Scientist: The target is a PemK-like protein from the Terrabacteria group: MTSEDGPGPWEIWHARFDFSDGKGYKYRPVVVVGREEDGSLVMMVTSATNKLQLPHDYPIRHWEKVGLQKPSIARADRIARIPTDYLGTAGYIGRLDEEDRAALVVVLREIAEG

The starting binder is a nanobody: EVQLVESGGGVVQPGGSLRLSCAASGFTISDYNMYWYRQAAGIERELIASITKGGITEYVDSVKGRFTISRDNSENTMYLQMNSLRAEDTGLYYCARFALVEDPYNPGDPWLSIYWGQGTLVTVSS

The predicted pose of the binder on its target:
């Protein structure tokens, strides 16, 4: 299954995010974790450079294998809903390996079920 | 059966305050983590605040110190108190609850889905 046809589960993409003033945007890495009829639910990814972590931060274990350039955290307390086309074709990075996927499923259960 | 209904939006001047409500039906609000999102025109729907089942609150930096999330379990309602409103707070505000469903492409794997309300519009203008 190729990501050229759109985002699949547990894939990491560079995704477009608009600035809140509507006067620009930037790209950020995300993990695709869900979908709606007209959008994708994504978990923010950030580099593991600072120590003030949110309660559901998950340090991605195999970040290099998936194609990230530095140690990275999947930030489950920062789930966004974006238009699926903000995950444009050139944005694909990779798919999380099974160890990271299994760990994130546990985190998502905490997010959904409390 | 699960429904969320937001209310309390309106037009306010910069520096003003509004209190949004999210009335829940079909589930008990205190059994779930609950979320507030907002969407400005032409921008993605963004998380702004959350309250866990256990009552722990979190806020994004742009609203911290100005917005307060709370809930009244006896009325099955969540609130967002918004103070010191700014023009950039203008948008459609949604309350939300996540749910795990089976991923239709990979049965047996959980996948996030979300219940939204219809949204309530907040306009901050002078």
């Amino acid at each position: 299954m190729t990501s050229e046809d759109g985002p699949g589960p547990w894939e990491i993409w560079h995704a477009r995010f608009d600035f809140s003033d509507g006067k620009g945007y930037k790209y950020r890495p995300v993990v695709v974790v869900g979908r709606e009829e007209d959008g994708s639910l994504v978990m923010m990814v950030t580099s593991a450079t600072n120590k003030l972590q949110l309660p559901h931060d998950y340090p991605i274990r195999h970040w290099e294998k998936v194609g990230l350039q530095k140690p990275s955290i999947a930030r489950a307390d920062r789930i966004a809903r974006i238009p699926t086309d903000y995950l444009g074709t050139a944005g694909y990075i990779g798919r999380l390996d099974e160890e990271d996927r299994a760990a994130l499923v546990v985190v998502l259960r905490e997010i959904a079920e409390g | 059966e699960v429904q969320l209904v937001e209310s309390g939006g309106g037009v306010v001047q910069p520096g003003g305050s509004l209190r949004l409500s999210c009335a829940a039906s079909g589930f008990t609000i205190s059994d779930y983590n609950m979320y507030w999102y907002r969407q400005a025109a032409g921008i993605e729907r963004e998380l702004i605040a959350s309250i866990t089942k256990g009552g722990i609150t979190e806020y994004v930096d742009s609203v911290k110190g100005r917005f307060t999330i709370s809930r009244d379990n006896s009325e099955n309602t969540m609130y967002l108190q918004m103070n010191s409103l700014r023009a950039e707070d203008t948008g459609l505000y949604y309350c939300a609850r996540f749910a795990l469903v089976e991923d239709p492409y990979n049965p047996g794997d959980p996948w996030l889905s979300i219940y939204w309300g219809q949204g309530t519009l907040v306009t901050v203008s002078s």

Numbering each chain sequentially, where do they meet?

Colleague: The binder's CDR3 loop covers the target's Val33, Leu41, Ile79 and C-terminal helix, while its framework pairs with target Arg81. These structures and binding effects are model predictions, and experiments might disagree.

Scientist: Take that design as the baseline. What about Y59R, F98M and L112D?

Colleague: Tyr59 grazes target Arg78, Phe98 covers target Ile79, Ile111 and Ala112, and Leu112 meets target Val33, Leu41 and Ile79. The variant is predicted to destabilize the complex greatly. No reliable pose emerges, possibly because aspartate puts charge in a hydrophobic patch.

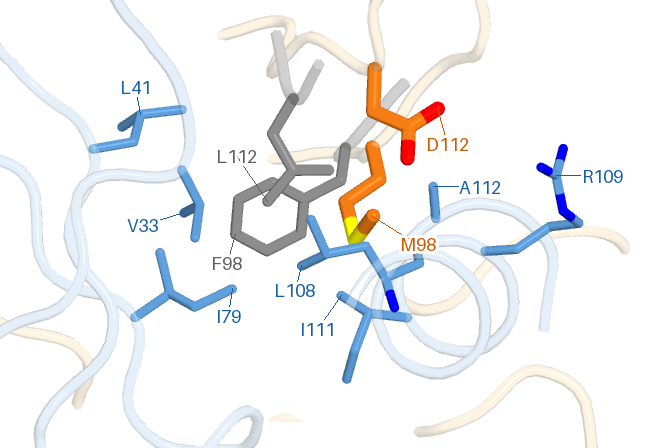
L112D and F98M overlaid on the earlier pose (old side chains gray, new orange) near target Val33, Leu41 and Ile79 (blue). Here and below, any dashes link polar atoms that lie close in one sampled model; a bond that most other predictions lack is treated as absent in the text.

Scientist: And N33I, N106V and I114L?

Colleague: Asn33 hydrogen-bonds to the target backbone at Glu110 and Ile111, Asn106 brushes target Pro9, and Ile114 contacts target Glu36 and Leu41. Strong destabilization is predicted, with placement uncertain. Lost hydrogen bonds or altered branching could be responsible.

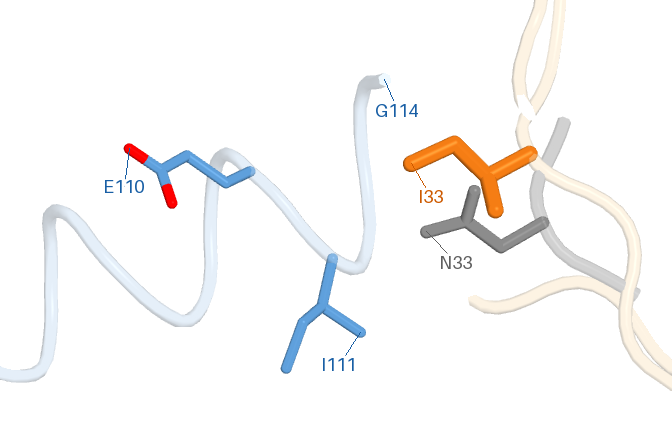
N33I beside target Glu110 and Ile111.

Scientist: What does I114D do alone, against target Glu36 and Leu41?

Colleague: It is predicted to destabilize the complex severely, leaving no dependable pose. Aspartate probably sacrifices hydrophobic contact and repels that glutamate.

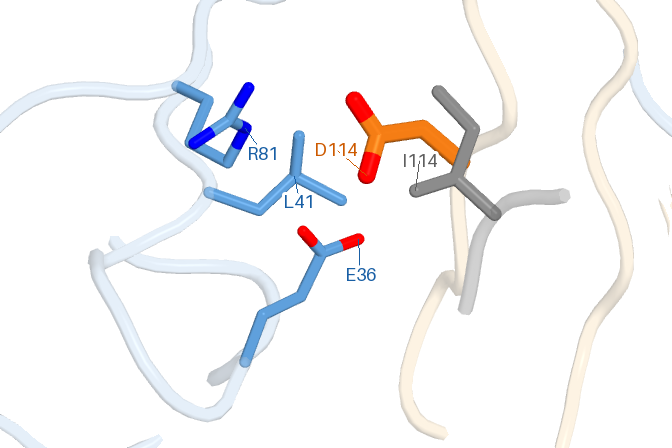
I114D with target Glu36, Leu41 and Arg81.

Scientist: How about L112F?

Colleague: Besides its hydrophobic contacts, Leu112 pairs backbones with target Val33. Phenylalanine is predicted to be highly destabilizing. No clear pose forms, suggesting the ring fits poorly.

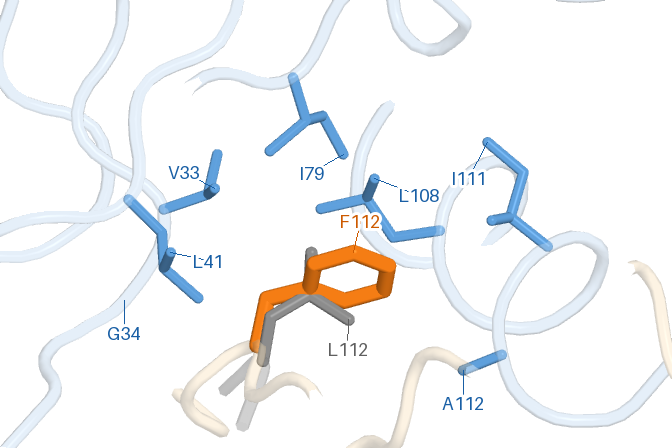
L112F among target Val33, Leu41 and Ile79.

Scientist: Y35F, L100D and S113Y together?

Colleague: Leu100 rests on target Leu108, Arg109 and Ala112; Tyr35 and Ser113 skim target Ile111 and Leu41, respectively. The prediction is major destabilization, without a settled pose. Losing leucine's helix packing is a plausible cause, though not isolated.

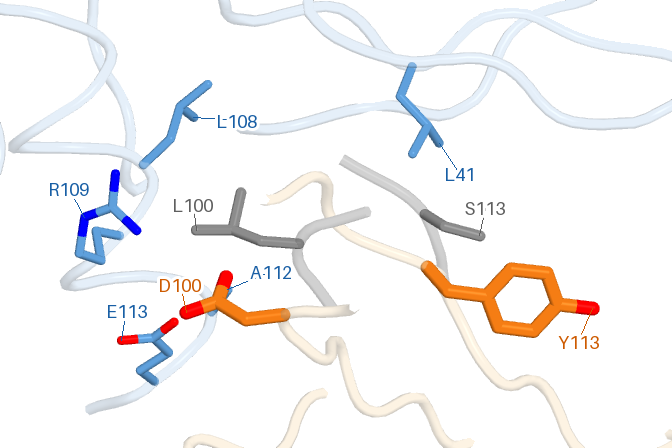
L100D and S113Y overlaid on the earlier pose, near target Leu41, Leu108 and Arg109.

Scientist: What of E58S with F98E?

Colleague: Glu58 grazes target Leu54, while Phe98 bridges target Ile79 and the helix. This pair is predicted to destabilize the complex sharply. Placement is unreliable, perhaps because burying glutamate is costly.

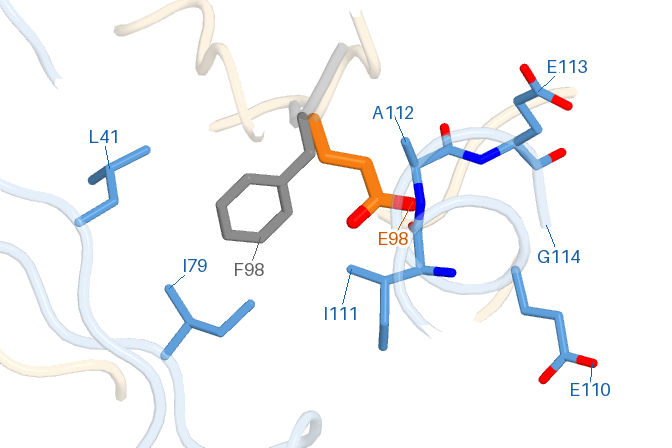
F98E overlaid on the earlier pose, near target Ile79, Ile111 and Ala112.

Scientist: And N33S, Y105D and N106D?

Colleague: Asn33 bonds to the target helix, Tyr105 lies against and hydrogen-bonds to target Arg35, and Asn106 brushes target Pro9. Predicted stability hardly changes. Ser33 skims target Ile111, neither new aspartate holds a contact, and binder Asp109 gains a hydrogen bond to target Trp10. The old bonds seem dispensable, so their loss alone hardly explains the N33I variant.

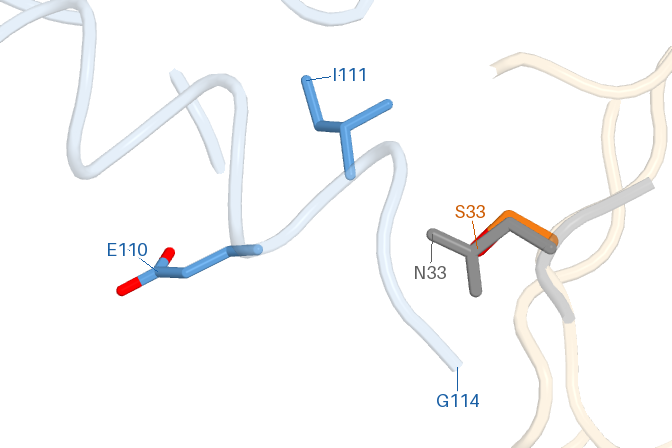
N33S beside target Glu110 and Ile111.

Scientist: F98G and Y105G remove the rings touching the target's helix and Arg35. What follows?

Colleague: A large predicted destabilization, with no trustworthy pose. Since losing Tyr105 can be tolerated, missing Phe98 packing or added loop flexibility seems likelier to blame.

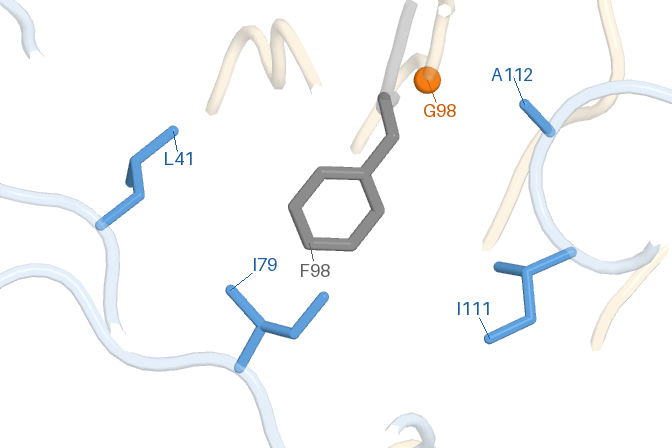
F98G near target Ile79, Ile111 and Ala112.

Scientist: What about Y32L with E102Y?

Colleague: Tyr32 grazes target Ala112; Glu102 has no steady partner. The variant is predicted to stabilize the complex and becomes the baseline. Leu32 skims the target's C-terminus, Tyr102 brushes target Arg109, and binder Asp109 gains bonds to target Trp10 and Arg95, although Tyr105 loses its hydrogen bond. The benefit may be indirect.

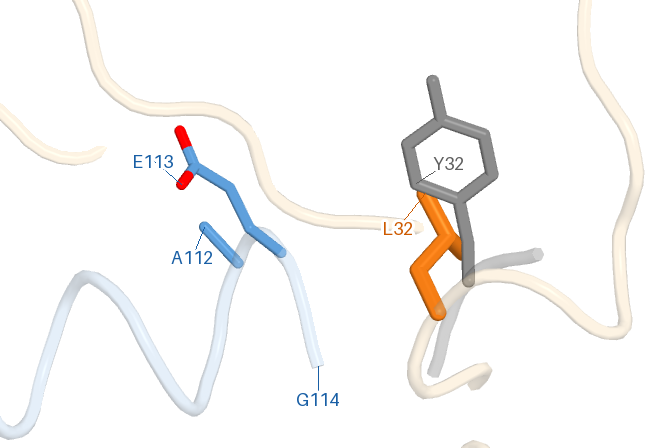
Y32L near target Ala112, Glu113 and Gly114.

Scientist: Then Y102F and L112W?

Colleague: Tyr102 brushes target Arg109, and Leu112's patch now includes target Leu108. Predicted stability falls steeply. The pose changes: Phe102 lacks a partner, and Trp112 meets target His14, Tyr27, Pro29 and Gln69. Tryptophan is probably too bulky for the original site.

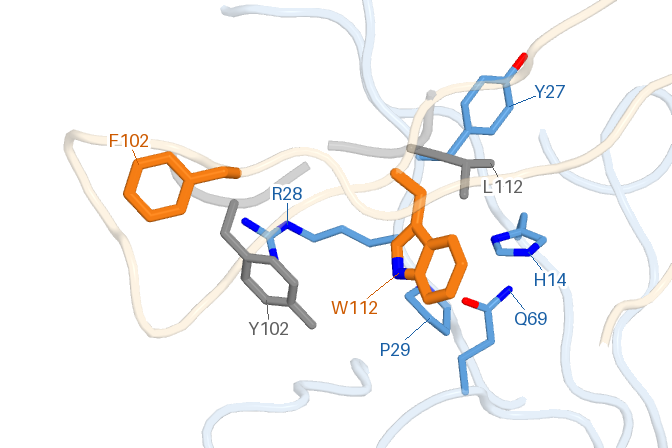
L112W and Y102F, with the old binder overlaid on the new pose, near target His14, Tyr27 and Pro29.

Scientist: And L112F alone, in that same patch on this baseline?

Colleague: Again it is predicted to destabilize the complex greatly, with no convincing pose. Hydrophobicity apparently cannot substitute for leucine's shape.

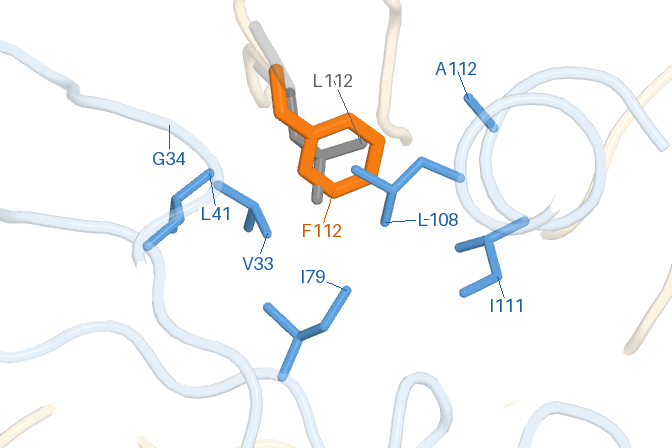
L112F among target Val33, Leu41 and Leu108.

Scientist: What does Y105R do?

Colleague: Tyr105 now lacks a lasting contact. Arginine is predicted to stabilize the complex and joins the baseline. It finds no steady partner either, so its contacts don't explain the gain, though binder Asn33 and Tyr35 add hydrogen bonds to the target helix.

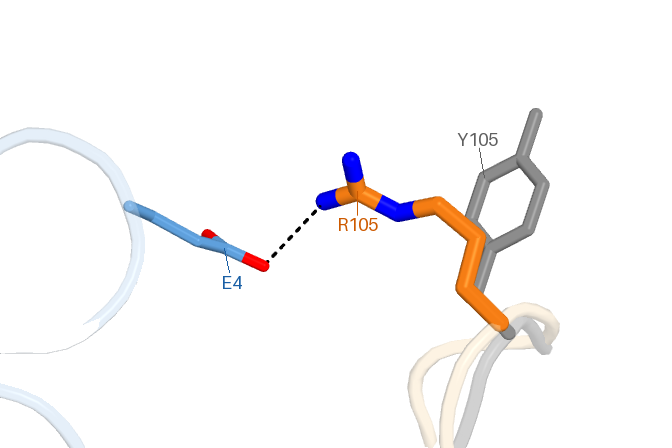
Y105R with target Glu4.

Scientist: How about D31G, Y102F and R105I?

Colleague: Asp31 and Tyr102 lightly touch target Glu113 and Arg109, respectively; Arg105 is free. Destabilization is predicted. Gly31 keeps its light contact, Phe102 and Ile105 have none, and framework packing thins. The lost hydroxyl or positive charge might matter.

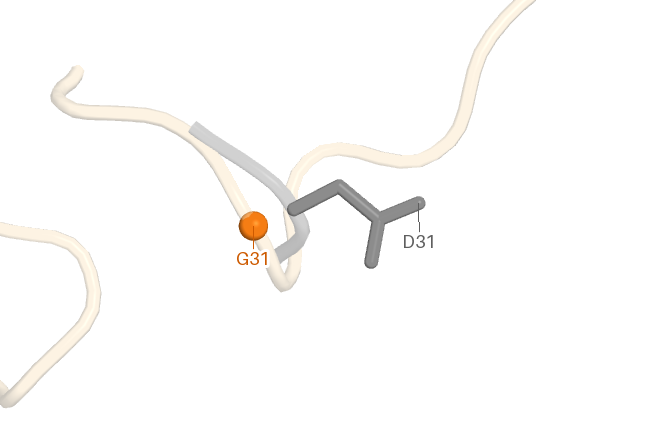
D31G, with no target residue close enough to draw.

Scientist: And D31Y, Y35F and E58V?

Colleague: Asp31 grazes target Glu113, Tyr35 hydrogen-bonds to target Ile111, and Glu58 rests on target Pro55, near Asp77. Computed stability stays about level. Tyr31 skims the target's C-terminus, Phe35 contacts that isoleucine, and Val58 retains the proline. Packing and reduced repulsion may offset the lost bond.

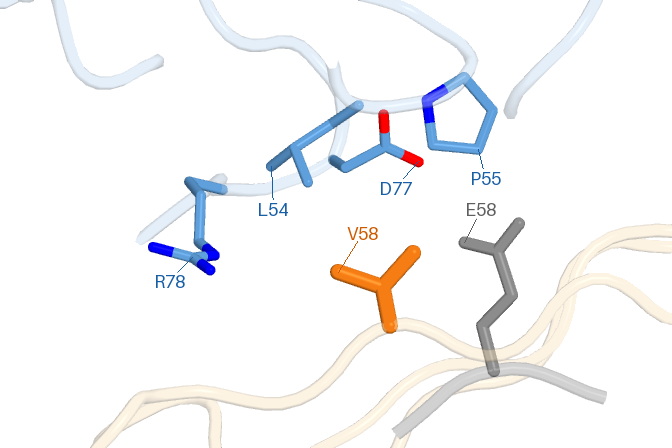
E58V near target Pro55 and Asp77.

Scientist: E58R reverses the charge beside target Pro55 and Asp77. Its effect?

Colleague: Essentially none is predicted. Arginine keeps the proline contact, suggesting charge matters little here.

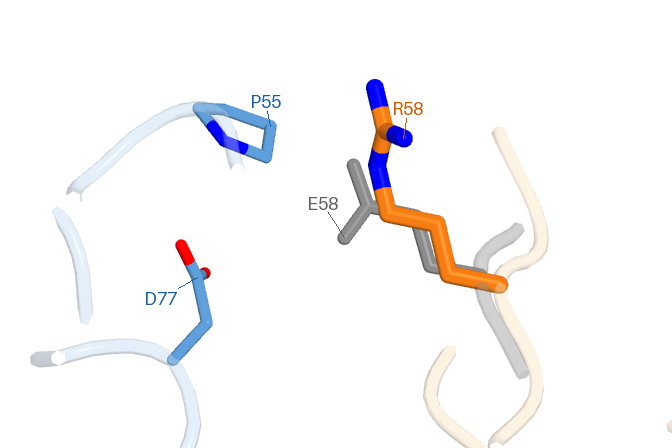
E58R beside target Pro55 and Asp77.

Scientist: What about S113G, where serine grazes target Leu41?

Colleague: Predicted stability is similar, so the baseline stays. Glycine keeps that marginal contact, implying the side chain contributes little.

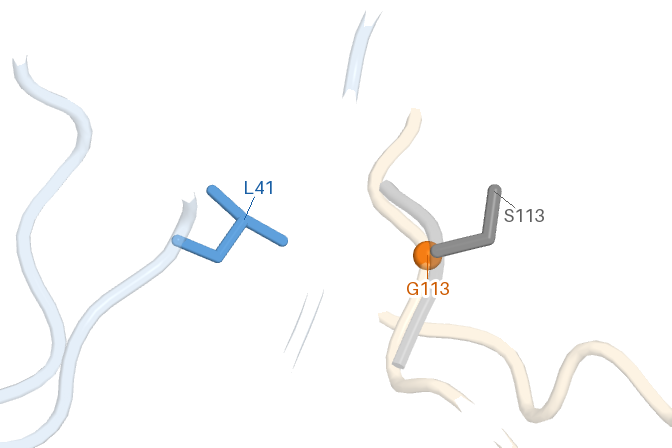
S113G beside target Leu41.

Scientist: Now L32Y, E58R and S113Y?

Colleague: Leu32 skims target Ala112 and Glu113, Glu58 meets target Pro55, and Ser113 grazes target Leu41. Together these replacements are predicted to stabilize the complex, giving a new baseline. Tyr32 brushes target Ala112, Arg58 keeps the proline, and Tyr113 has no steady partner. Two hydrogen bonds to the helix disappear, so the contacts leave the improvement unexplained.

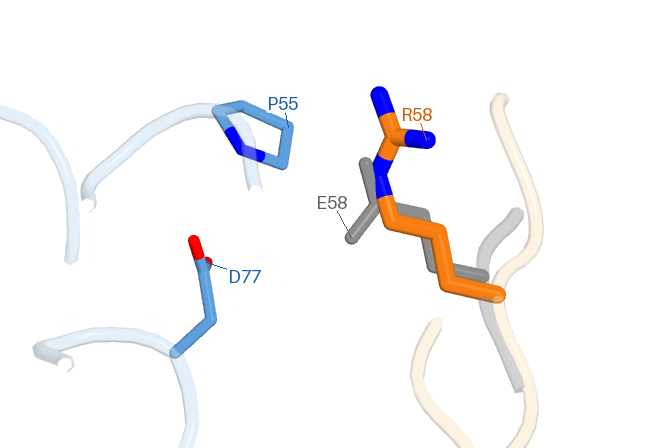
E58R with target Pro55 and Asp77.

Scientist: And K53G with Y59F?

Colleague: Lys53 lies against target Gly114, and Tyr59 brushes target Arg78. The pair is predicted to destabilize the complex. Both contacts vanish, along with some framework packing, which may account for it.

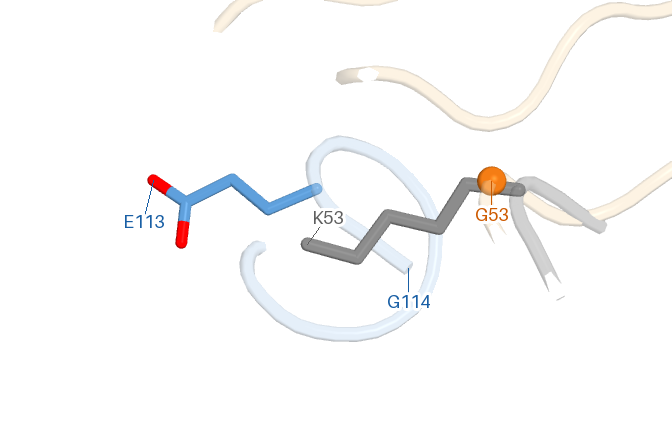
K53G near target Glu113 and Gly114.

Scientist: What about K53T with L100I?

Colleague: Lys53 meets target Gly114; Leu100 covers target Leu108 and Arg109. Predicted stability drops. Thr53 only skims the target's C-terminus and Ile100 keeps just target Leu108, suggesting these beta-branched side chains lack the reach.

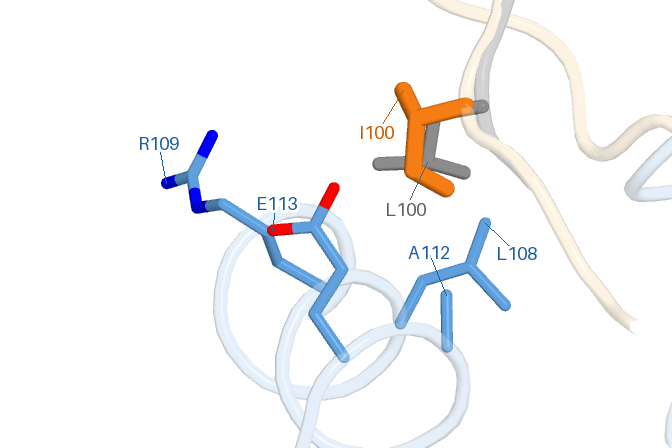
L100I against target Leu108 and Arg109.

Scientist: Which design is best overall?

Colleague: The one carrying E58R, E102Y, Y105R and S113Y, with Tyr32 restored. Its complex is confidently modelled and predicted to be far more stable than the starting one: EVQLVESGGGVVQPGGSLRLSCAASGFTISDYNMYWYRQAAGIERELIASITKGGITRYVDSVKGRFTISRDNSENTMYLQMNSLRAEDTGLYYCARFALVYDPRNPGDPWLYIYWGQGTLVTVSS

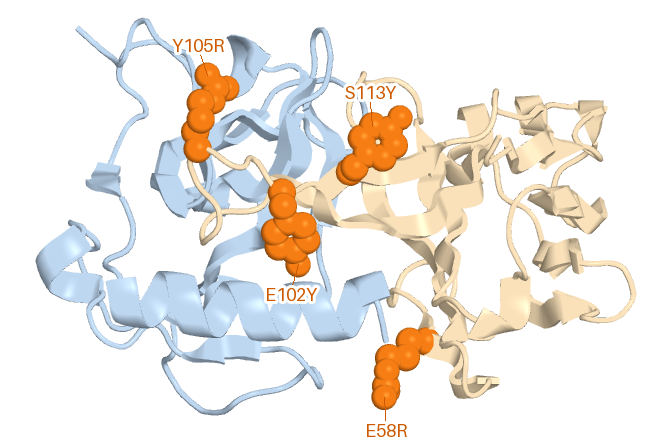
The final complex, target pale blue and binder pale orange, with side chains differing from the start as orange spheres.

Scientist: So what does this target want from a binder?

Colleague: The predictions favor a closely fitted hydrophobic CDR3. The clearest evidence supports Leu112 against target Val33, Leu41 and Ile79, and Ile114 against target Leu41. Combined replacements also support Phe98 and Leu100 on the target helix, and the long Lys53 at its end.

Around that core, binder Trp111 covers target Pro9 and Val33, Asp109 forms salt bridges with target Arg95 and Arg101, and Arg45 pairs backbones with target Arg81, though no variant tests these three. Binder Tyr102 ends up hydrogen-bonded to target Arg109, and arginine is favored over tyrosine at 105. Binder positions 58 and 113 tolerate variety. The predictions argue against acidic residues or glycine in the hydrophobic core, and against aromatic rings at 112.